The nanobody covered a surface of bacterial 30S ribosomal protein S17 made of β-strands and nearby loops, where exposed aliphatic side chains lay among glycines and lysines. Every structure and binding effect described here came from computation, not measurement.

Target: MAAEIIVEKGIVLKAQEGRVVVGVKRMVRGSFGRITVRTTKLYADDSRRISSVGDTVVVRFTHPISSSKRWRLVEVVTKVGTAVGGAQNA

Starting nanobody: EVQLVESGGGLVQAGGSLRLSCAASGSDDEIIVQRWYRQAPGKQRELVASIDSDGNTNYVDSVKGRFTISRDNAENTLYLQMNSLKPEDTAVYYCWDQRDGPFFTDYWGQGTQVTVSS

Structure prediction before any mutation:
């Protein structure tokens, strides 16, 4: 069996200096059993600087022994706003 | 659901200026990123400028120093100040808006024509 990989797909909400904040939608059961949708923020390294705000990306969980939980950006699924590859609906 | 309405386009002589507006209505969802695109006849739609939720901006090289994107959060309006206009800037200009609501959703405006005469 391949090693277990924990990944999430979301949208880059902020990007600066090799670091990104990725928003992932979650369904959360609150008080009295109501279901709400929230945006969970994952803080990920993008040292290769391959993503921009608005891009759909995949991040992988890492758990360094000596530091807090962190995510690493591993793939840009959709680049938003490129001259030829951006949103072409209209 | 957000609706976007562009205005401010028109006919202007080369070297002139125009200010485009994009008024958003229909939602209080948080802004992720807002952009201006343009499409000249017979060409693909291209990015012109972007501004994120923190106010960080980016521009395509051909408009740097001439165009300024800005946002008025109180008026829920996105602007594009276009100075030193050239005939090459002639296009339909579209605003685009991405919001963080129940879903991540992007919206397009209808477009406003900018024509720069030589």
């Amino acid at each position: 069996m391949a090693a277990e990989i924990i990944v999430e797909k979301g949208i880059v909400l902020k990007a600066q200096e090799g670091r990104v904040v990725v928003g992932v939608k979650r369904m959360v059961r609150g008080s009295f059993g109501r279901i709400t949708v929230r945006t969970t923020k994952l803080y990920a390294d993008d040292s290769r600087r391959i993503s921009s705000v608005g891009d759909t990306v995949v991040v992988r969980f890492t758990h360094p022994i000596s530091s807090s939980k962190r995510w690493r950006l591993v793939e840009v699924v959709t680049k938003v706003g490129t001259a030829v590859g951006g949103a072409q609906n209209a | 659901e957000v609706q976007l309405v562009e205005s401010g386009g028109g006919l202007v002589q080369a070297g002139g200026s125009l200010r485009l507006s994009c008024a958003a209505s229909g939602s209080d969802d948080e802004i992720i990123v807002q952009r201006w695109y343009r499409q000249a006849p017979g060409k693909q739609r291209e990015l012109v400028a972007s501004i994120d939720s923190d106010g960080n901006t980016n521009y395509v090289d051909s408009v740097k120093g001439r165009f300024t994107i800005s946002r008025d959060n109180a008026e829920n309006t996105l602007y594009l100040q276009m100075n030193s206009l050239k005939p090459e800037d002639t296009a339909v200009y579209y605003c685009w808006d991405q919001r963080d609501g129940p879903f991540f959703t992007d919206y397009w405006g209808q477009g406003t024509q900018v024509t720069v005469s030589s």

Numbering runs sequentially along each chain, not by an antibody scheme. At the start, CDR1 met target Leu13, Val53 and Val80, while CDR2 reached Lys14 and Val53. CDR3 covered target Ile11, Gly23, Lys25, Thr39 and Val80, and the framework touched Gly81 and Asn89. Each mutant was compared with its parent, the best design up to that point.

## Mutant 1: CDR1 and CDR3

R35N, G101L and F104E together gave far lower predicted affinity. No reliable pose emerged, so only the old contacts offered clues. Binder Arg35 had hydrogen-bonded to the backbone of target Val53 and Val80, and binder Gly101 through its own backbone to target Lys25. Binder Phe104 had rested on target Ile11, Gly23, Lys25 and Thr39, a patch probably ill-suited to burying a carboxylate.

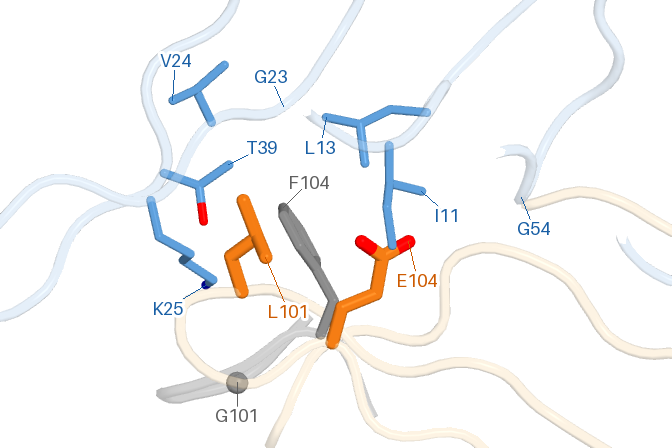
F104E and G101L overlaid on the parent's pose near target Ile11 and Lys25, with old side chains gray, new ones orange and target residues blue. The close-ups each come from a single predicted structure, whose polar contacts are dashed; the description keeps to bonds found in a majority of the models.

## Mutant 2: along CDR3

Predicted affinity was higher with Q98Y, P102Y and D106S, and this mutant became the parent. Where glutamine and proline had only grazed the surface, Tyr98 packed against target Ile11, Gly54 and Val80, and Tyr102 against target Val37. Ser106 made only faint contact, and binder Arg35 lost its hydrogen bond to target Val53. The rings plausibly helped by covering exposed nonpolar side chains, though no substitution was isolated.

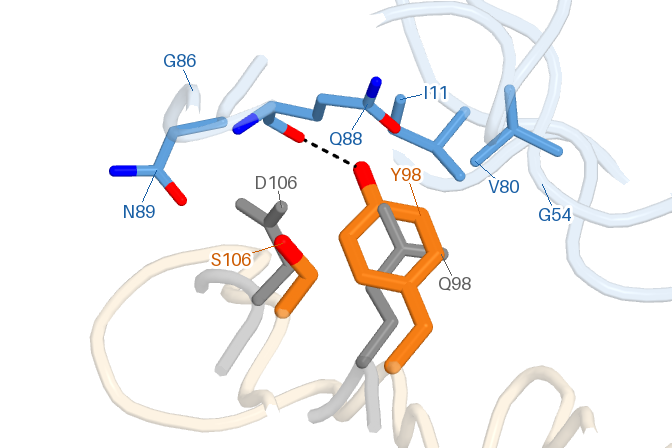
Q98Y and D106S with target Ile11, Gly54, Val80 and Gln88.

## Mutant 3: position 96

W96Y, at the base of CDR3, raised predicted affinity and was carried forward. Tryptophan had packed against target Val80, whereas tyrosine lay against both Val80 and Gly81. The smaller ring may have fitted this loop more closely. That apparently outweighed two losses: binder Tyr37's hydrogen bond to target Gly81, and binder Tyr98's packing with target Val80.

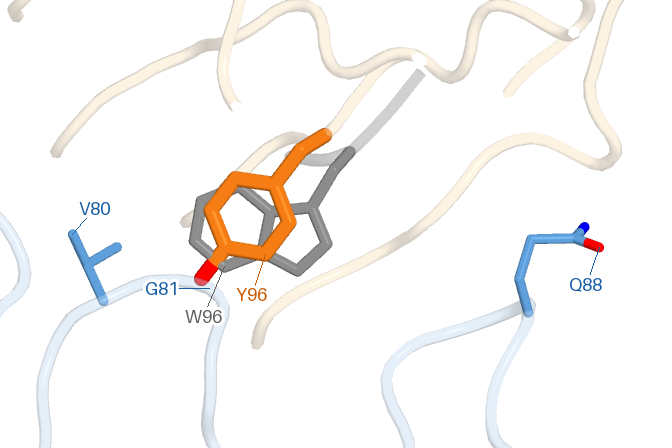
W96Y beside target Val80 and Gly81.

## Mutant 4: positions 54, 96 and 100

Combining D54T, Y96L and D100E lowered predicted affinity. In CDR2, Thr54 gave up the salt bridge to target Lys14, while Leu96 only brushed target Val80 and Gly81. Glu100 preserved the aspartate's interactions with target Lys25 and Thr39, making the other two substitutions likelier causes. Other contacts rearranged, with binder Phe104 trading target Thr39 for Leu13.

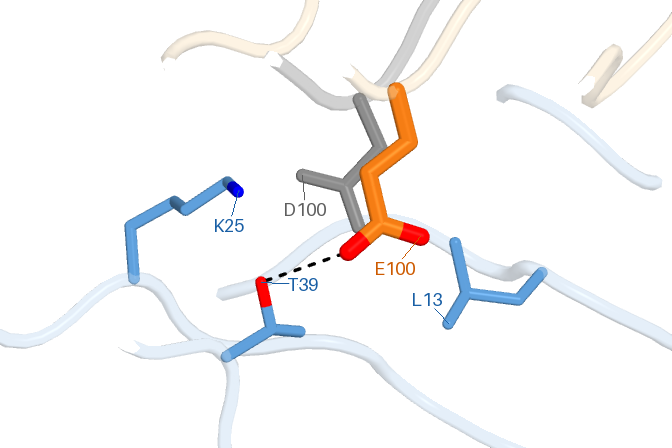
D100E with target Leu13, Lys25 and Thr39.

## Mutant 5: position 104

F104N alone left predicted affinity far lower. The phenyl ring had spanned target Ile11, Gly23, Lys25 and Thr39, and without it the nanobody could not be placed reliably. Glycine leaves room for a ring to lie close to a strand, and lysine offers a hydrocarbon stem. A small polar amide probably could not exploit either.

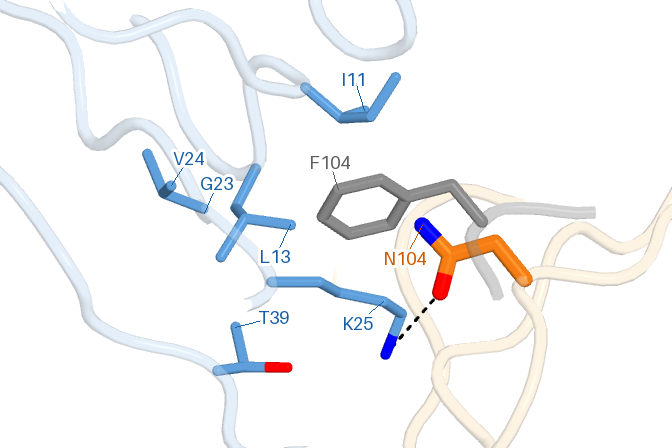
F104N among target Ile11, Gly23, Lys25 and Thr39.

## Mutant 6: three CDR3 aromatics

With Y96H, Y98Q and F104E, predicted affinity fell steeply. The original rings had covered target Val80 and Gly81, Ile11 and Gly54, and the Gly23 patch, respectively. Their more polar replacements yielded no trustworthy pose. Given mutant 5, losing binder Phe104 may have been enough, so this said little about the other two positions.

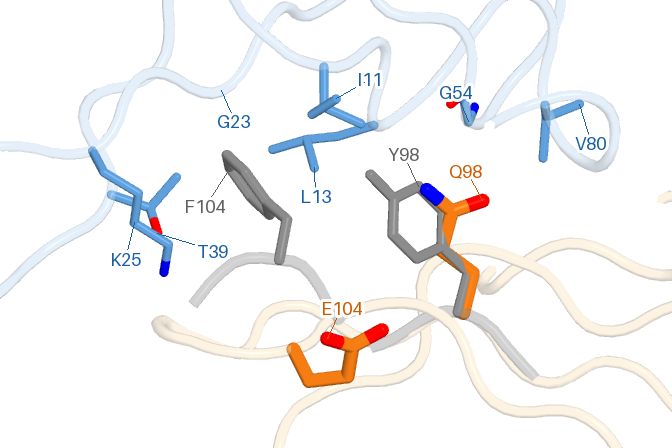
F104E and Y98Q overlaid on the parent's pose near target Ile11, Gly23 and Gly54.

## Mutant 7: positions 53, 96 and 102

The mutant carrying S53T, Y96S and Y102E had much lower predicted affinity. Ser96 no longer reached target Val80 or Gly81, and Glu102 merely skimmed target Val37, where tyrosine had packed. Position 53 in CDR2 stayed peripheral. Loss of the two rings seemed the likeliest explanation.

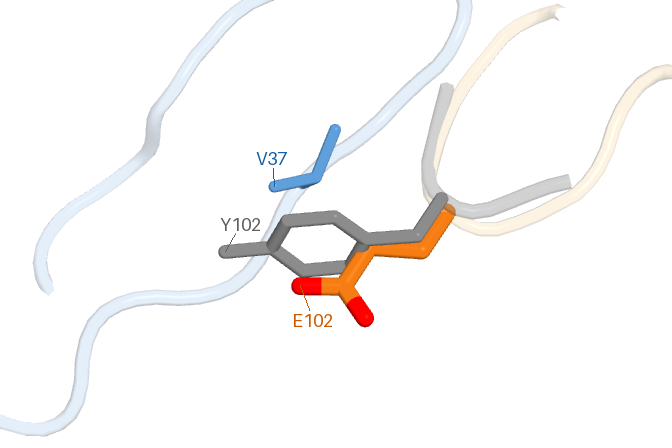
Y102E beside target Val37.

## Mutant 8: three CDR3 tyrosines

Y96W, Y98L and Y102P, two of them reversions, sharply lowered predicted affinity. Trp96 kept target Val80 but not Gly81, Leu98 scarcely met target Ile11 and Gly54, and Pro102 hardly reached target Val37. The pose shifted, and binder Arg35 regained its hydrogen bond to target Val53, which evidently did not make up for the lost packing.

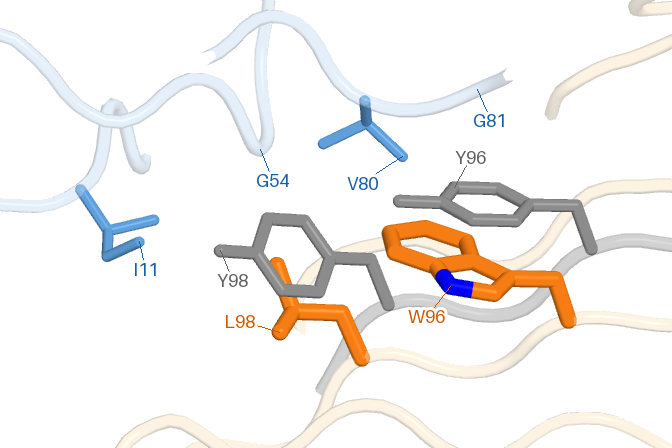
Y98L and Y96W with target Ile11, Gly54, Val80 and Gly81.

## Mutant 9: positions 53, 98 and 104

Predicted affinity was far lower after S53L, Y98D and F104L. The binding geometry was uncertain, but in the parent's pose Asp98 would have put a charge where tyrosine covered target Ile11 and Gly54. Leu104 would have stayed hydrophobic while losing the flat aromatic face. Neither effect could be separated from enlarging binder Ser53 near target Leu13 and Lys14.

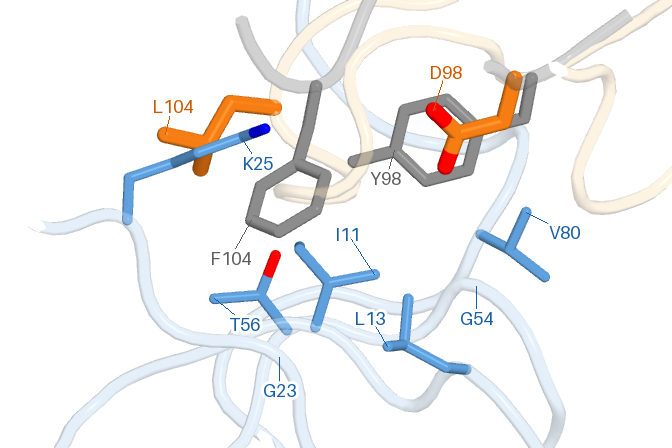
F104L and Y98D overlaid on the parent's pose near target Ile11, Lys25 and Gly54.

## Mutant 10: CDR1 and position 98

V33I, R35L and Y98D produced a large drop in predicted affinity. In the parent, Val33 had contacted target Val53, Arg35 target Val80, and Tyr98 target Ile11 and Gly54. The mutant gave no dependable complex. It shared Asp98 with mutant 9, again suggesting a poorly placed charge, although the CDR1 substitutions could also have contributed.

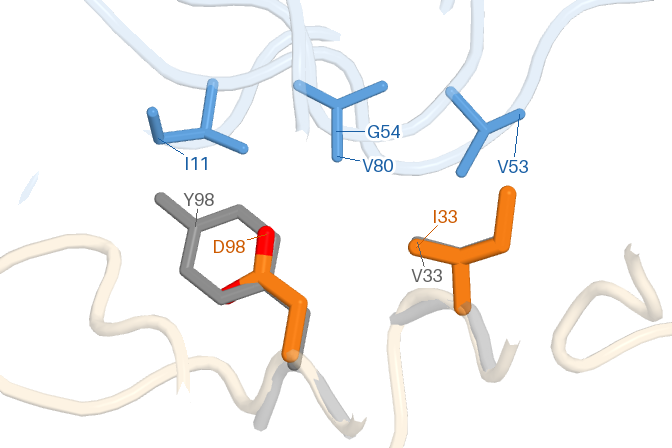
V33I and Y98D overlaid on the parent's pose near target Ile11, Val53 and Gly54.

## Mutant 11: all three CDRs

V33T, S53G and Y107T gave higher predicted affinity, and all three passed into the new parent. Thr33 touched target Val53 more lightly than valine had, and Gly53 lost serine's marginal contact with target Leu13 and Lys14. Binder position 107 had no lasting contact before or after. These contacts did not explain the gain.

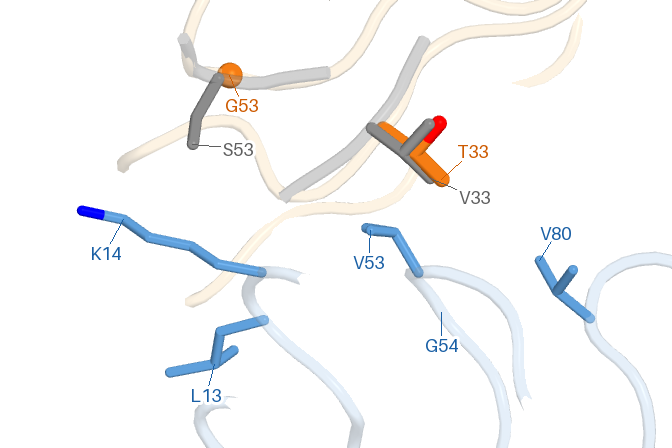
V33T and S53G with target Leu13, Lys14, Val53 and Val80.

## Mutant 12: leucine at 98

On its own, Y98L lowered predicted affinity. Leucine still packed against target Gly54 but no longer against Ile11, suggesting that it was too short to bridge them as tyrosine did. Binder Asp54 also lost its packing with target Lys14, though their salt bridge remained.

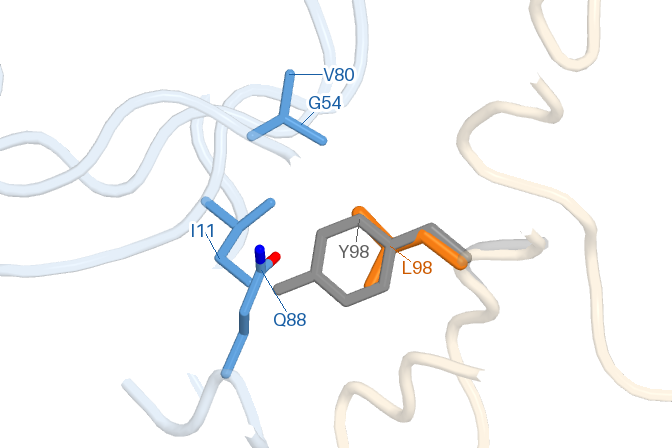
Y98L with target Ile11 and Gly54.

## Mutant 13: positions 35, 54 and 103

For R35E, D54L and F103Y, predicted affinity was far below the parent's. No clear pose was found. Glu35 reversed the charge of a side chain that had lain against target Val80, and Leu54 could not form the salt bridge to target Lys14. Binder Phe103 had only grazed target Lys25 and Asn89, so its added hydroxyl seemed a less likely cause.

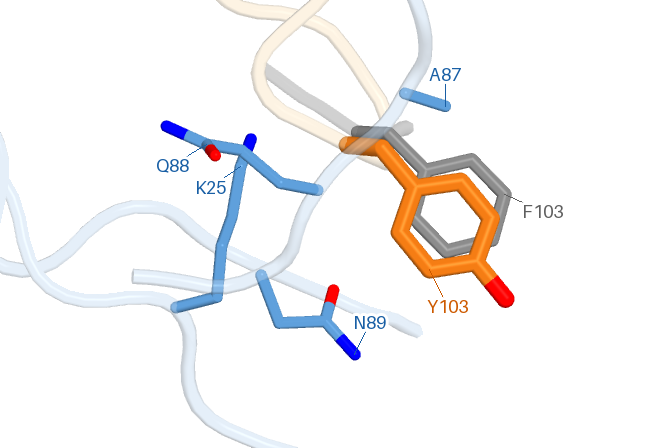
F103Y overlaid on the parent's pose near target Lys25 and Asn89.

## Mutant 14: position 100

The single CDR3 substitution D100W made predicted affinity much lower. Aspartate had formed a salt bridge with target Lys25 and had both hydrogen-bonded to and packed against Thr39. With tryptophan, the complex could not be modelled with confidence. Since glutamate had kept those contacts in mutant 4, lost charge, added bulk or both were probably responsible.

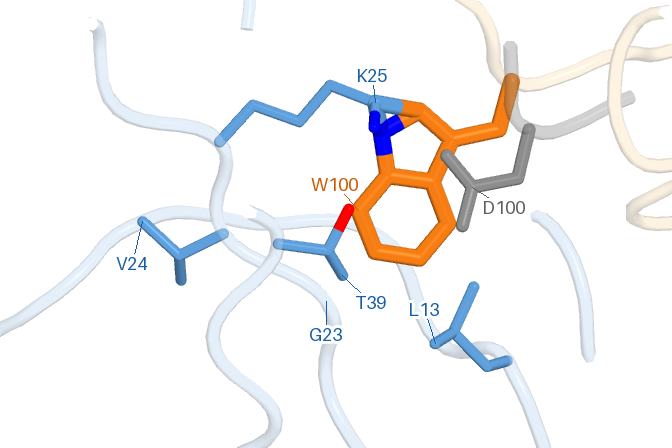
D100W near target Lys25 and Thr39.

## Mutant 15: positions 98, 101 and 106

Predicted affinity dropped a long way with Y98S, G101A and S106Y. Ser98 hardly reached target Ile11, although Tyr106 now packed there, and Ala101 retained the backbone hydrogen bond to target Lys25. Packing was also lost between binder Tyr96 and target Gly81, and between binder Asp54 and target Lys14. In this combination, a ring at 106 apparently could not stand in for one at 98.

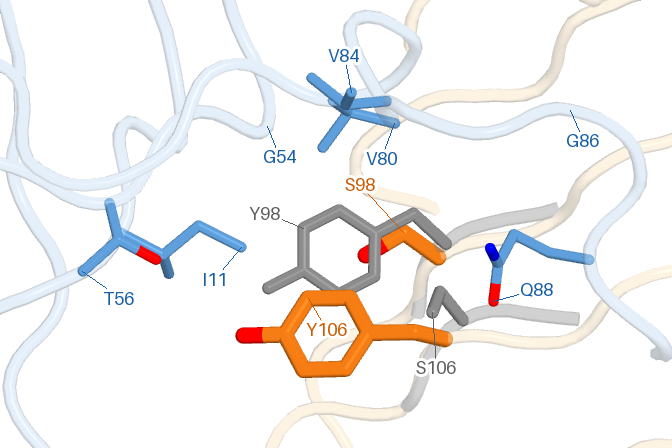
S106Y and Y98S with target Ile11, Gly54 and Val80.

## Mutant 16: phenylalanine at 98

Y98F, which removed only a hydroxyl, resulted in far lower predicted affinity. Phenylalanine kept target Ile11 and Gly54 and added Leu13 and Val53, but the pose shifted. Binder Asp54 lost its salt bridge and packing with target Lys14, and binder Arg35 traded packing with target Val80 for a hydrogen bond to Val53. Leucine also lacked the hydroxyl and cost less, so perhaps the fully nonpolar ring settled in a way that pulled CDR2 out of place.

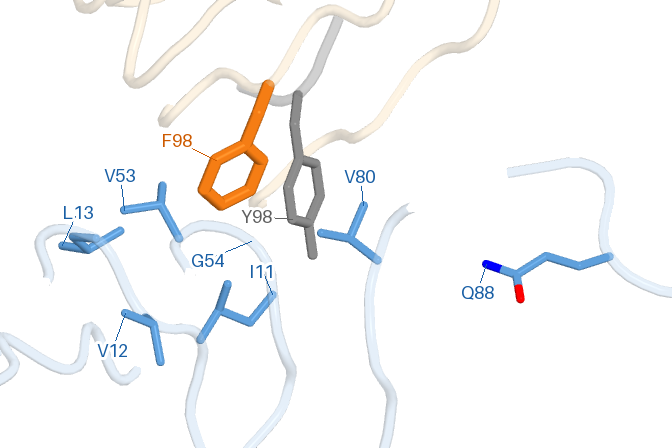
Y98F among target Ile11, Leu13, Val53 and Gly54.

## The overall result

Mutant 11 was the best design, carrying V33T, S53G, W96Y, Q98Y, P102Y, D106S and Y107T relative to the start. Its predicted affinity was far higher than the starting nanobody's, and its interface was modelled with confidence.

Final nanobody: EVQLVESGGGLVQAGGSLRLSCAASGSDDEIITQRWYRQAPGKQRELVASIDGDGNTNYVDSVKGRFTISRDNAENTLYLQMNSLKPEDTAVYYCYDYRDGYFFTSTWGQGTQVTVSS

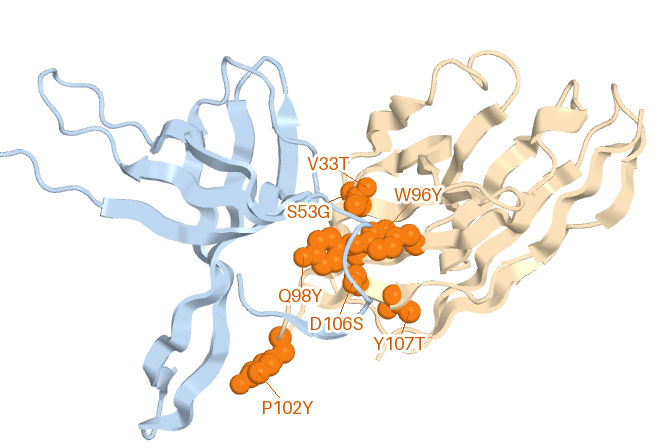
The final complex, with the target pale blue, the binder pale orange and side chains that differ from the start as orange spheres.

Against this target, the predictions favored an aromatic CDR3 spread over the exposed nonpolar patches: Phe104 on target Ile11, Gly23, Lys25 and Thr39, Tyr98 on target Ile11 and Gly54, and Tyr96 on target Val80 and Gly81. Single substitutions supported all three, and ring identity mattered, with tyrosine preferred over tryptophan at 96 and over phenylalanine at 98. The predictions also favored acids facing the target's lysines, most clearly binder Asp100 at Lys25. Support for binder Asp54 at target Lys14, Tyr102 at target Val37 and Arg35 at target Val80 was less direct, because they were changed only in combinations.

The predictions argued against replacing those rings with small or charged side chains, putting a bulky neutral residue at 100, or adding local packing at the expense of the pose and its salt bridges.